Side-chain replacements in a nanobody against a Streptomyces anti-sigma factor antagonist

Target, the anti-sigma factor antagonist (possibly a single domain of it): MTTHEGVPVVRLHGDLDEENVHDLDRLLAAAAAEGSTRTVVDLSRAHFVDSSVLHALLDAHAAHERAGAVLVLAGPLHVPVRRLFEVTGTAPAFRMADSLEAAITW

Starting nanobody (VHH): EVQLVESGGGVVQPGGSLRLSCAASGFTYKDYVDYWYRQAAGIERELIATILWWGWTNYVDSVKGRFTISRDNSENTMYLQMNSLRAEDTGLYYCARIHIDNIDEKYWGQGTLVTVSS

Predicted starting complex, target first:
């Protein structure tokens, strides 16, 4: 996790699955905990997202909403990742930006 | 072999309730995304509710707070509880399903008719 202009950024790479989800949960919980008003998850380098990672992102979204904060997903999304969000109907639940820059200033 | 069968449709007065069921058979995996759609006469089929295999749900605004989608994985059955029904809820209601590992293959039921008479 890095910070860009005071905004925590969690950047995801490659094929994301159950083995990655614990680290993701930990990073997103840390970002939600202490005064962060916005967290960005950069998916532009993620080639695949499985069901466990999708679940973790939805949980993190809900946790940010409860804290009065926002979670923003940054694209552009690779086709398999975009299709997962579209087919599951979860795309409207997230705040999505076309780039990391747009997500940071969202 | 793979089949979704809806039931529970009928005629009800405005403000009434109905519970729709969708029995699934012939499916061999567990990570399904389940849907309810509806279609009024002369209108294209509309997605109204989604449930993921762990219980996450989403609804269109027109039914939010009135309809509840649920799923019983042990009986391979999903449900739509419809409360506070309105005349505009009249239509054919379809269940649909995909497996998350094969999102190109969507399965549909045959539909069950709900009529809300005003």

The site comprises target residues E18, S51, S52, L54, H55, L58, R83, L84, V87, T88, T90 and A93 in helices, and F48, V49, D50 and G89 in loops. Numbering runs sequentially along each chain and follows no antibody scheme. All structures and binding changes described here are computed, and none is measured.

Every replacement is in the nanobody, mostly in its binding loops, CDR1 to CDR3. Each mutant is made from, and compared with, the working design: the best so far, initially the starting nanobody.

1. I98L/D104G changes CDR3, where I98 rests against target V87 and D104 forms a salt bridge with target R83. Computed binding goes down, and the model cannot place the mutant reliably. Altered packing, the missing charge or the flexibility of glycine could each contribute.

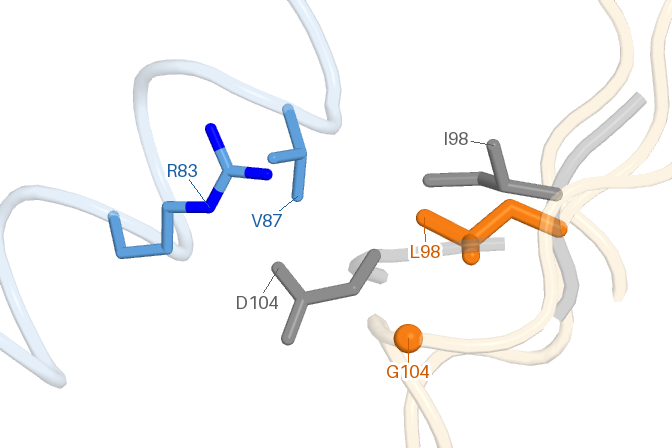
I98L/D104G beside target R83 and V87, with old side chains in gray, new ones in orange and target residues in blue. Only one of the repeated predictions is pictured each time, with dashes for its possible hydrogen bonds; only those that persist from model to model count as bonds in the text.

2. I103L/D104Y replaces I103, which touches target R83 and V87, along with the salt-bridging D104. Computed binding stays about level, and the working design is retained. L103 contacts target R83, L84 and V87 and makes a backbone hydrogen bond to R83, while Y104 lies against that arginine. These contacts may compensate for the lost salt bridge.

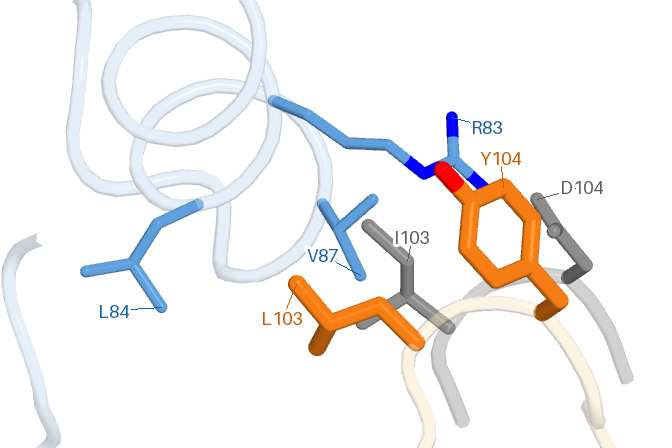
I103L/D104Y with target R83, L84 and V87.

3. L52F/W56I alters CDR2, where L52 grazes target L54, L58, T88 and T90, and W56 covers target L58, T90 and A93. The pair is predicted to weaken binding, and no dependable complex emerges. Isoleucine may cover this patch less well than the broad tryptophan ring, or phenylalanine may crowd it.

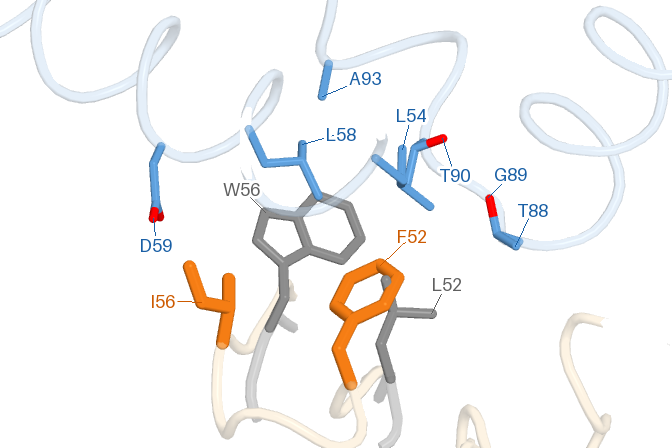
L52F/W56I with target L54, L58, T88, T90 and A93.

4. W53Y replaces a CDR2 tryptophan that lies against target S51. By the model, this mutant is more likely to bind, and it becomes the working design. Y53 keeps the contact and adds a hydrogen bond to S51, which plausibly explains the gain. Elsewhere, nanobody I100 shifts from target L84 to T88, and nanobody W54 loses target L58.

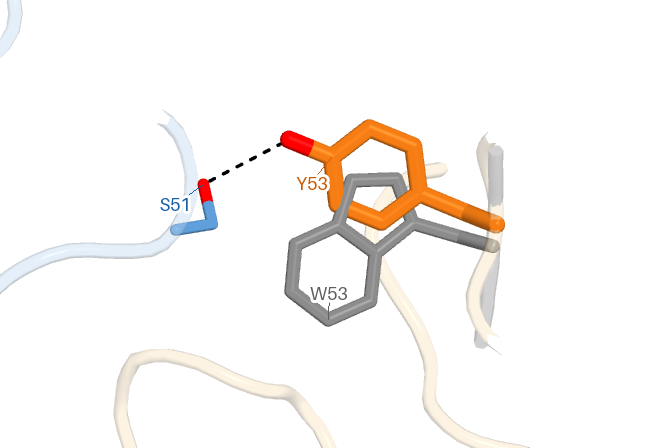
W53Y beside target S51.

5. T50Q/W56Q puts glutamine in place of T50, which only brushes target T88, and W56, which sits over target L58, T90 and A93. Computed binding drops sharply, leaving no reliable bound structure. A flexible polar amide is probably a poor substitute for a large ring on this partly nonpolar patch, although T50Q may share the blame.

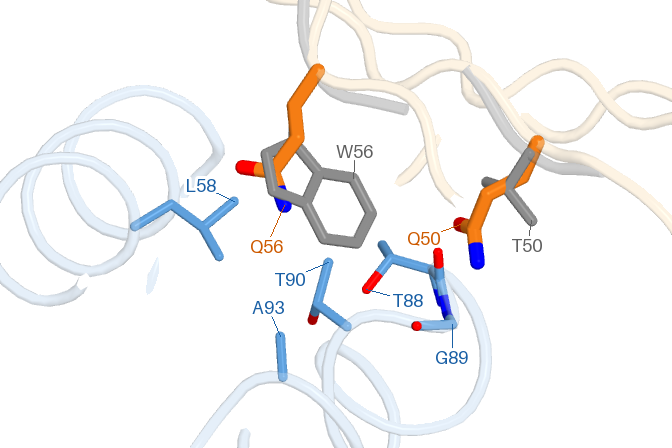
T50Q/W56Q, overlaid on the working design's pose, with target L58, T88, T90 and A93.

6. W54Q/D104M removes a CDR2 ring touching target S51, L54 and H55, and the charge paired with target R83. The mutant is far less likely to bind, by the model, and its placement is uncertain. Since mutant 2 tolerates losing the salt bridge, the missing ring is the stronger suspect, but neither replacement is tested alone.

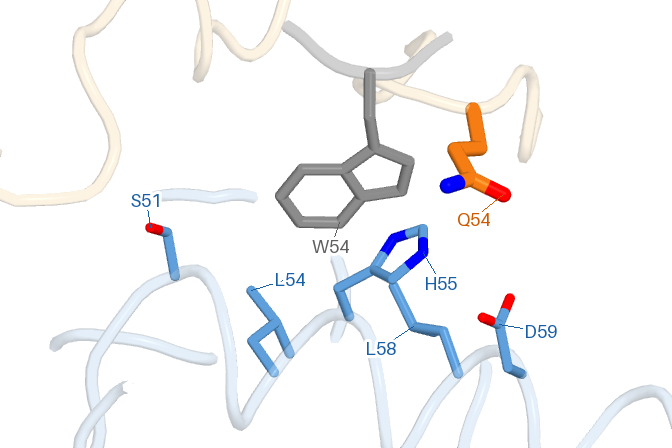
W54Q with target S51, L54, H55 and L58.

7. W54Y/I98L exchanges the same tryptophan, at target S51, L54 and H55, together with I98, now only just in reach of target V87. Predicted binding weakens, and there is no trustworthy structure to inspect. I98L also appears in mutant 1, so the branching of this side chain may matter, though the evidence is indirect.

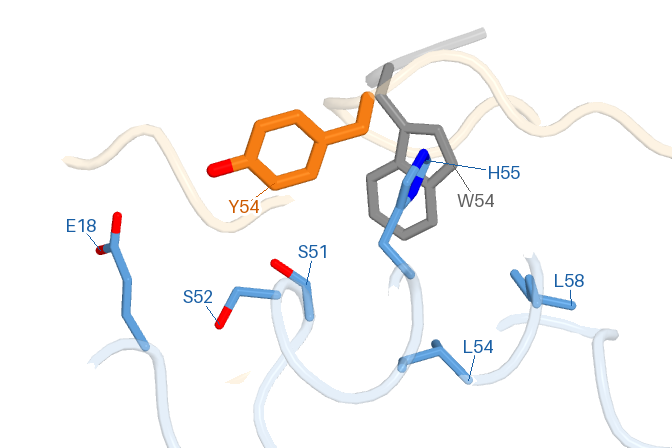
W54Y with target S51, S52, L54 and H55.

8. Y53W/I103V restores tryptophan where Y53 hydrogen-bonds to target S51, and shortens I103, which meets target R83 and V87. Computed binding falls, and the model settles on no clear arrangement. Undoing the favorable replacement of mutant 4 probably contributes, and the shorter valine may add to the loss.

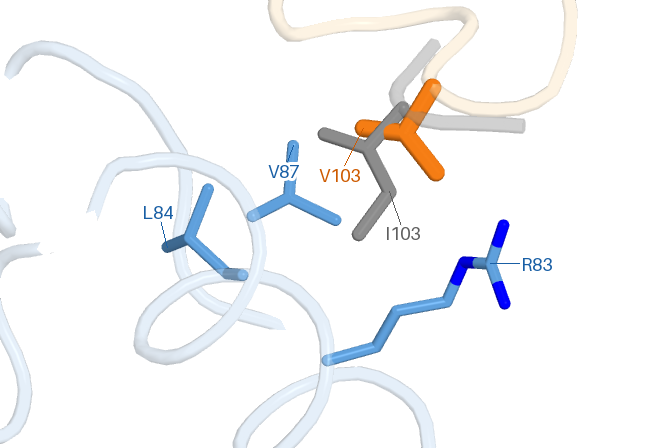
I103V with target R83, L84 and V87.

9. V33Q/I100Y replaces V33 in CDR1, which touches target T88, and I100 in CDR3, which touches target S51 and T88. Together they are predicted to weaken binding. The new contacts cannot be assigned with confidence, but two larger, more polar side chains may be hard to fit around T88.

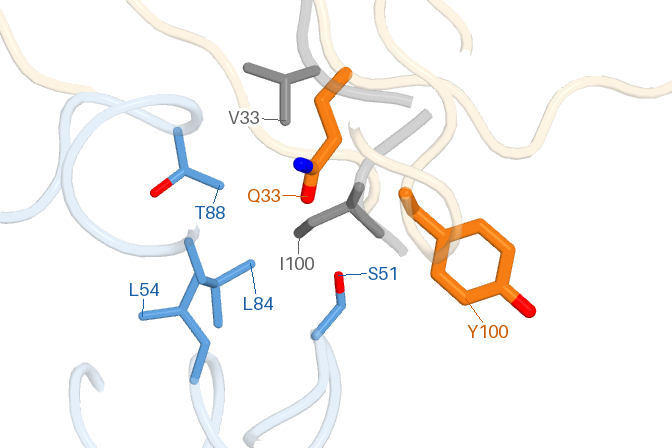
V33Q/I100Y with target S51, L54, L84 and T88.

10. Y32T/W54F changes Y32, a CDR1 residue with no lasting target contact, and W54, which lies on target S51, L54 and H55. Computed binding goes up, and both replacements enter the working design. F54 rests on target H55 and L58. Nanobody D31 gains a hydrogen bond to target S51, nanobody L52 settles against target L54 and T90, and nanobody I100 leaves target T88. The smaller side chains may let CDR1 and CDR2 sit closer, though neither can be credited alone.

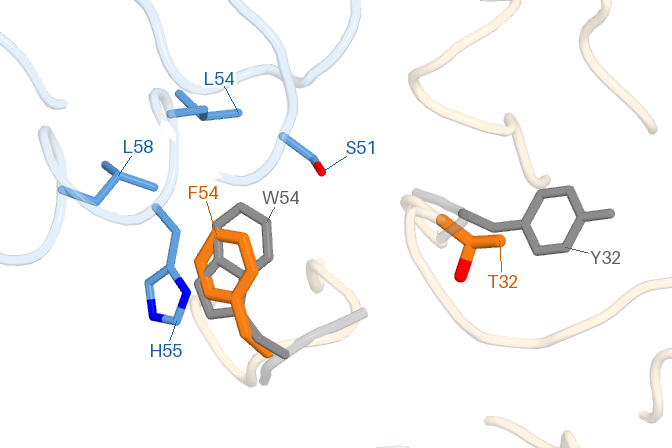
Y32T/W54F with target S51, L54, H55 and L58.

11. V33I/I103V lengthens V33, next to target T88, and shortens I103, next to target R83 and V87. The model rates this mutant less likely to bind. I33 now reaches target V87 as well and V103 keeps the same partners, but nanobody L52 loses target T90 and nanobody W56 loses target A93. The cost may therefore come from a shift in how CDR2 sits.

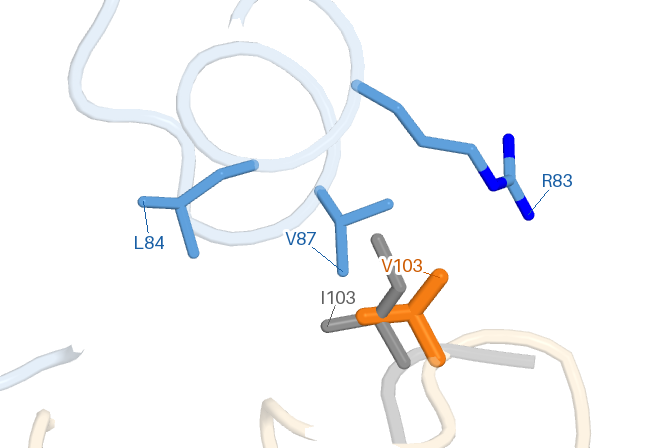
I103V beside target R83, L84 and V87.

12. F54L alone replaces the ring lying on target H55 and L58. It is predicted to weaken binding. The new leucine keeps H55 but loses L58, while nanobody L52 gains target H55 and nanobody I100 gains target L84. Hydrophobic character alone seems insufficient at position 54, where a flat ring probably fits the helix surface better.

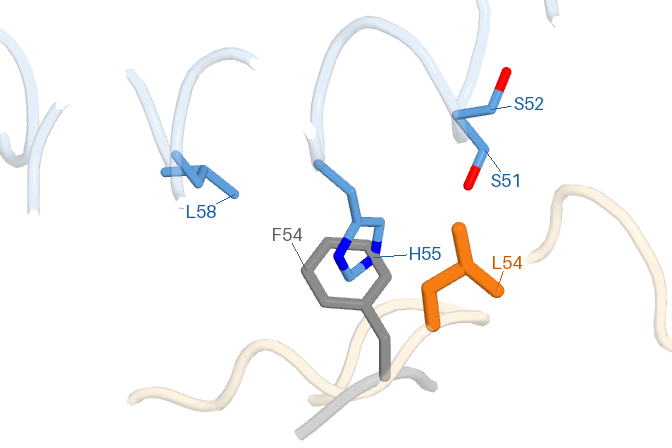
F54L with target S51, S52, H55 and L58.

13. D31Y/L52D replaces D31, hydrogen-bonded to target S51, and L52, in contact with target L54 and T90. Computed binding goes down steeply, with no credible complex. Burying a carboxylate beside a target leucine is likely to be costly, and the bulky tyrosine may also disrupt the bond to S51.

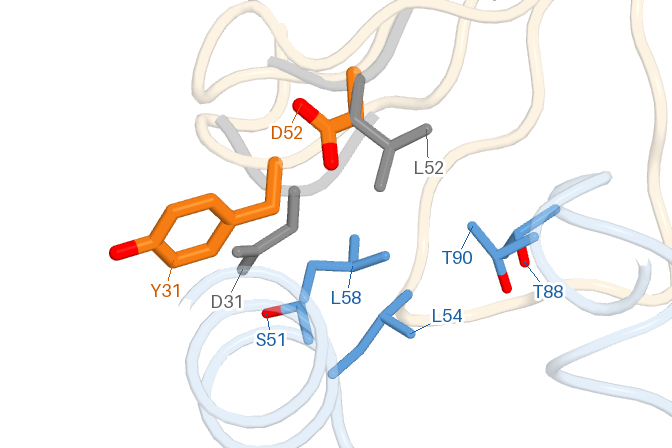
D31Y/L52D, overlaid on the working design's pose, with target S51, L54 and T90.

14. F54S/I103Y takes away the ring at target H55 and L58, and adds one where I103 meets target R83 and V87. By the model, binding becomes much less likely, and the mutant has no well-defined position. Serine probably leaves the helix surface uncovered, while tyrosine may be too large for position 103.

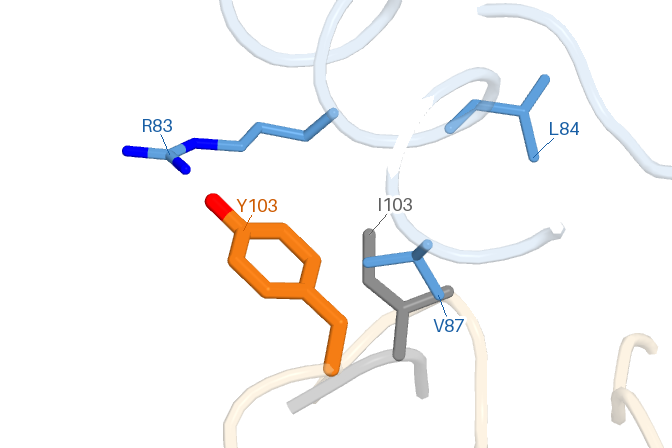
I103Y with target R83, L84 and V87.

15. Y53W/I103V is repeated on the current working design, where Y53 touches target S51 without the hydrogen bond and I103 still meets target R83 and V87. Computed binding again goes down. Both new residues keep those partners and nanobody I100 gains target L84, but nanobody L52 loses target L54 and T90. As in mutant 11, looser CDR2 packing may be responsible.

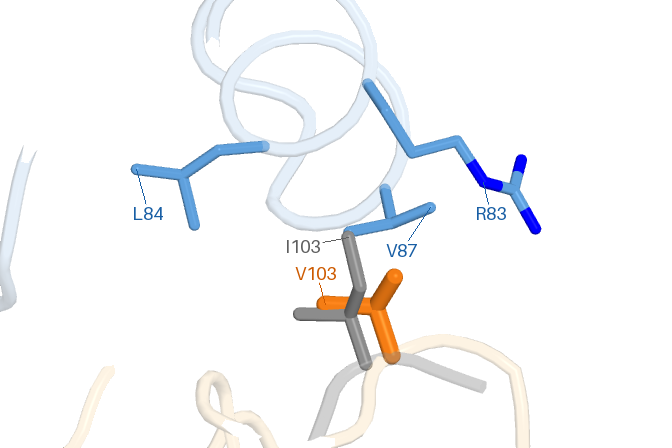
I103V near target R83, L84 and V87.

16. D104E lengthens the acidic side chain paired with target R83. Predicted binding is essentially unchanged, so the working design keeps D104. E104 forms the same salt bridge, suggesting that the flexible arginine accommodates either length.

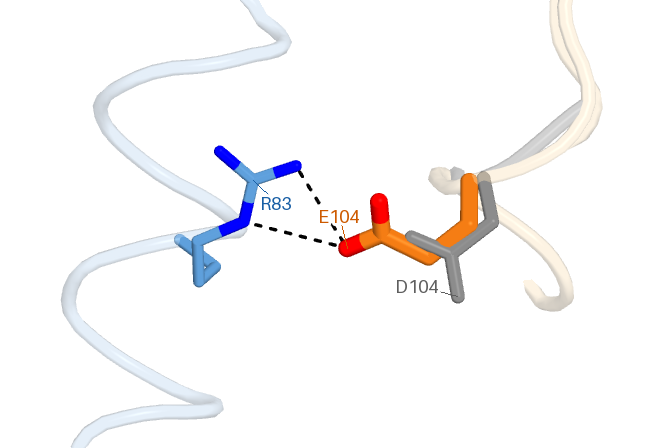
D104E beside target R83.

17. F54Y/I100M adds a hydroxyl to F54, which lies on target H55 and L58, and replaces I100, which touches target S51. The pair is predicted to strengthen binding greatly and is carried forward. Y54 lies along target S51, S52 and H55, and M100 reaches target F48, D50, S51 and L84. In CDR1, the K30 backbone gains a hydrogen bond to target S51, and D31 gains one to that serine's backbone. Flexible methionine may fill space that branched isoleucine cannot, and tyrosine may suit the polar serines, but their effects are not separated. The gains apparently outweigh the approach of nanobody D31 to the like-charged target D50, and the lost contacts of nanobody L52 and W56 with target T90 and A93, respectively.

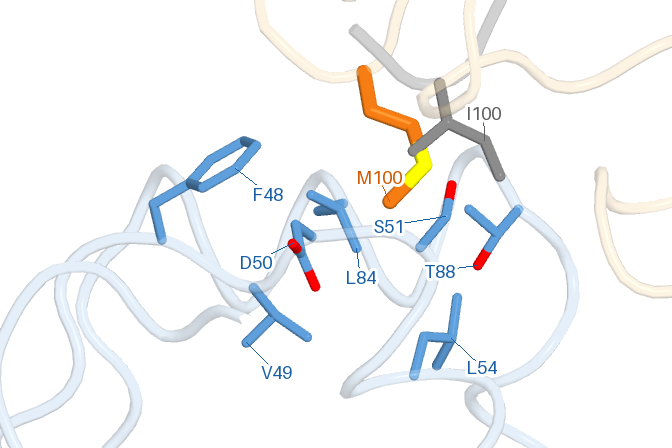
I100M with target F48, D50, S51 and L84.

The best design overall is mutant 17, which carries Y32T/W53Y/W54Y/I100M relative to the start and is predicted to bind far better, with a confidently modelled interface.

Final nanobody: EVQLVESGGGVVQPGGSLRLSCAASGFTYKDTVDYWYRQAAGIERELIATILYYGWTNYVDSVKGRFTISRDNSENTMYLQMNSLRAEDTGLYYCARIHMDNIDEKYWGQGTLVTVSS

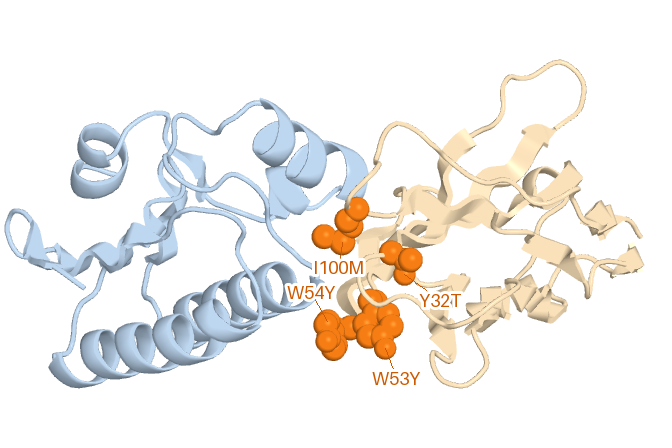
The whole final complex, with the target in pale blue, the nanobody in pale orange and side chains that differ from the start as orange spheres.

Against this target, the predictions favor nonpolar coverage of the helices combined with hydrogen bonds to target S51, here supplied by nanobody K30 and D31. In CDR2 they favor leucine at 52 against target L54 and T88, an aromatic ring at 54 against target H55, and tryptophan at 56 over target L58, G89 and T90. Tyrosine is preferred to tryptophan at 53, although it has no steady contact in the final complex.

In CDR3, the favored design has methionine at 100 reaching target F48 and L84, and isoleucines at 98 and 103 against target V87. Either acidic residue at 104 pairs with target R83, and tyrosine is tolerated there alongside I103L. Nanobody V33 on target T88, Y35 bonded to the target V87 backbone and D101 on target F48 complete the interface.

The predictions argue most strongly against nonaromatic polar residues at nanobody positions 54 and 56 and a negative charge at 52, and they also disfavor I98L and I103V. These cautions rest on paired replacements, whereas the predicted cost of leucine at 54 is seen in isolation.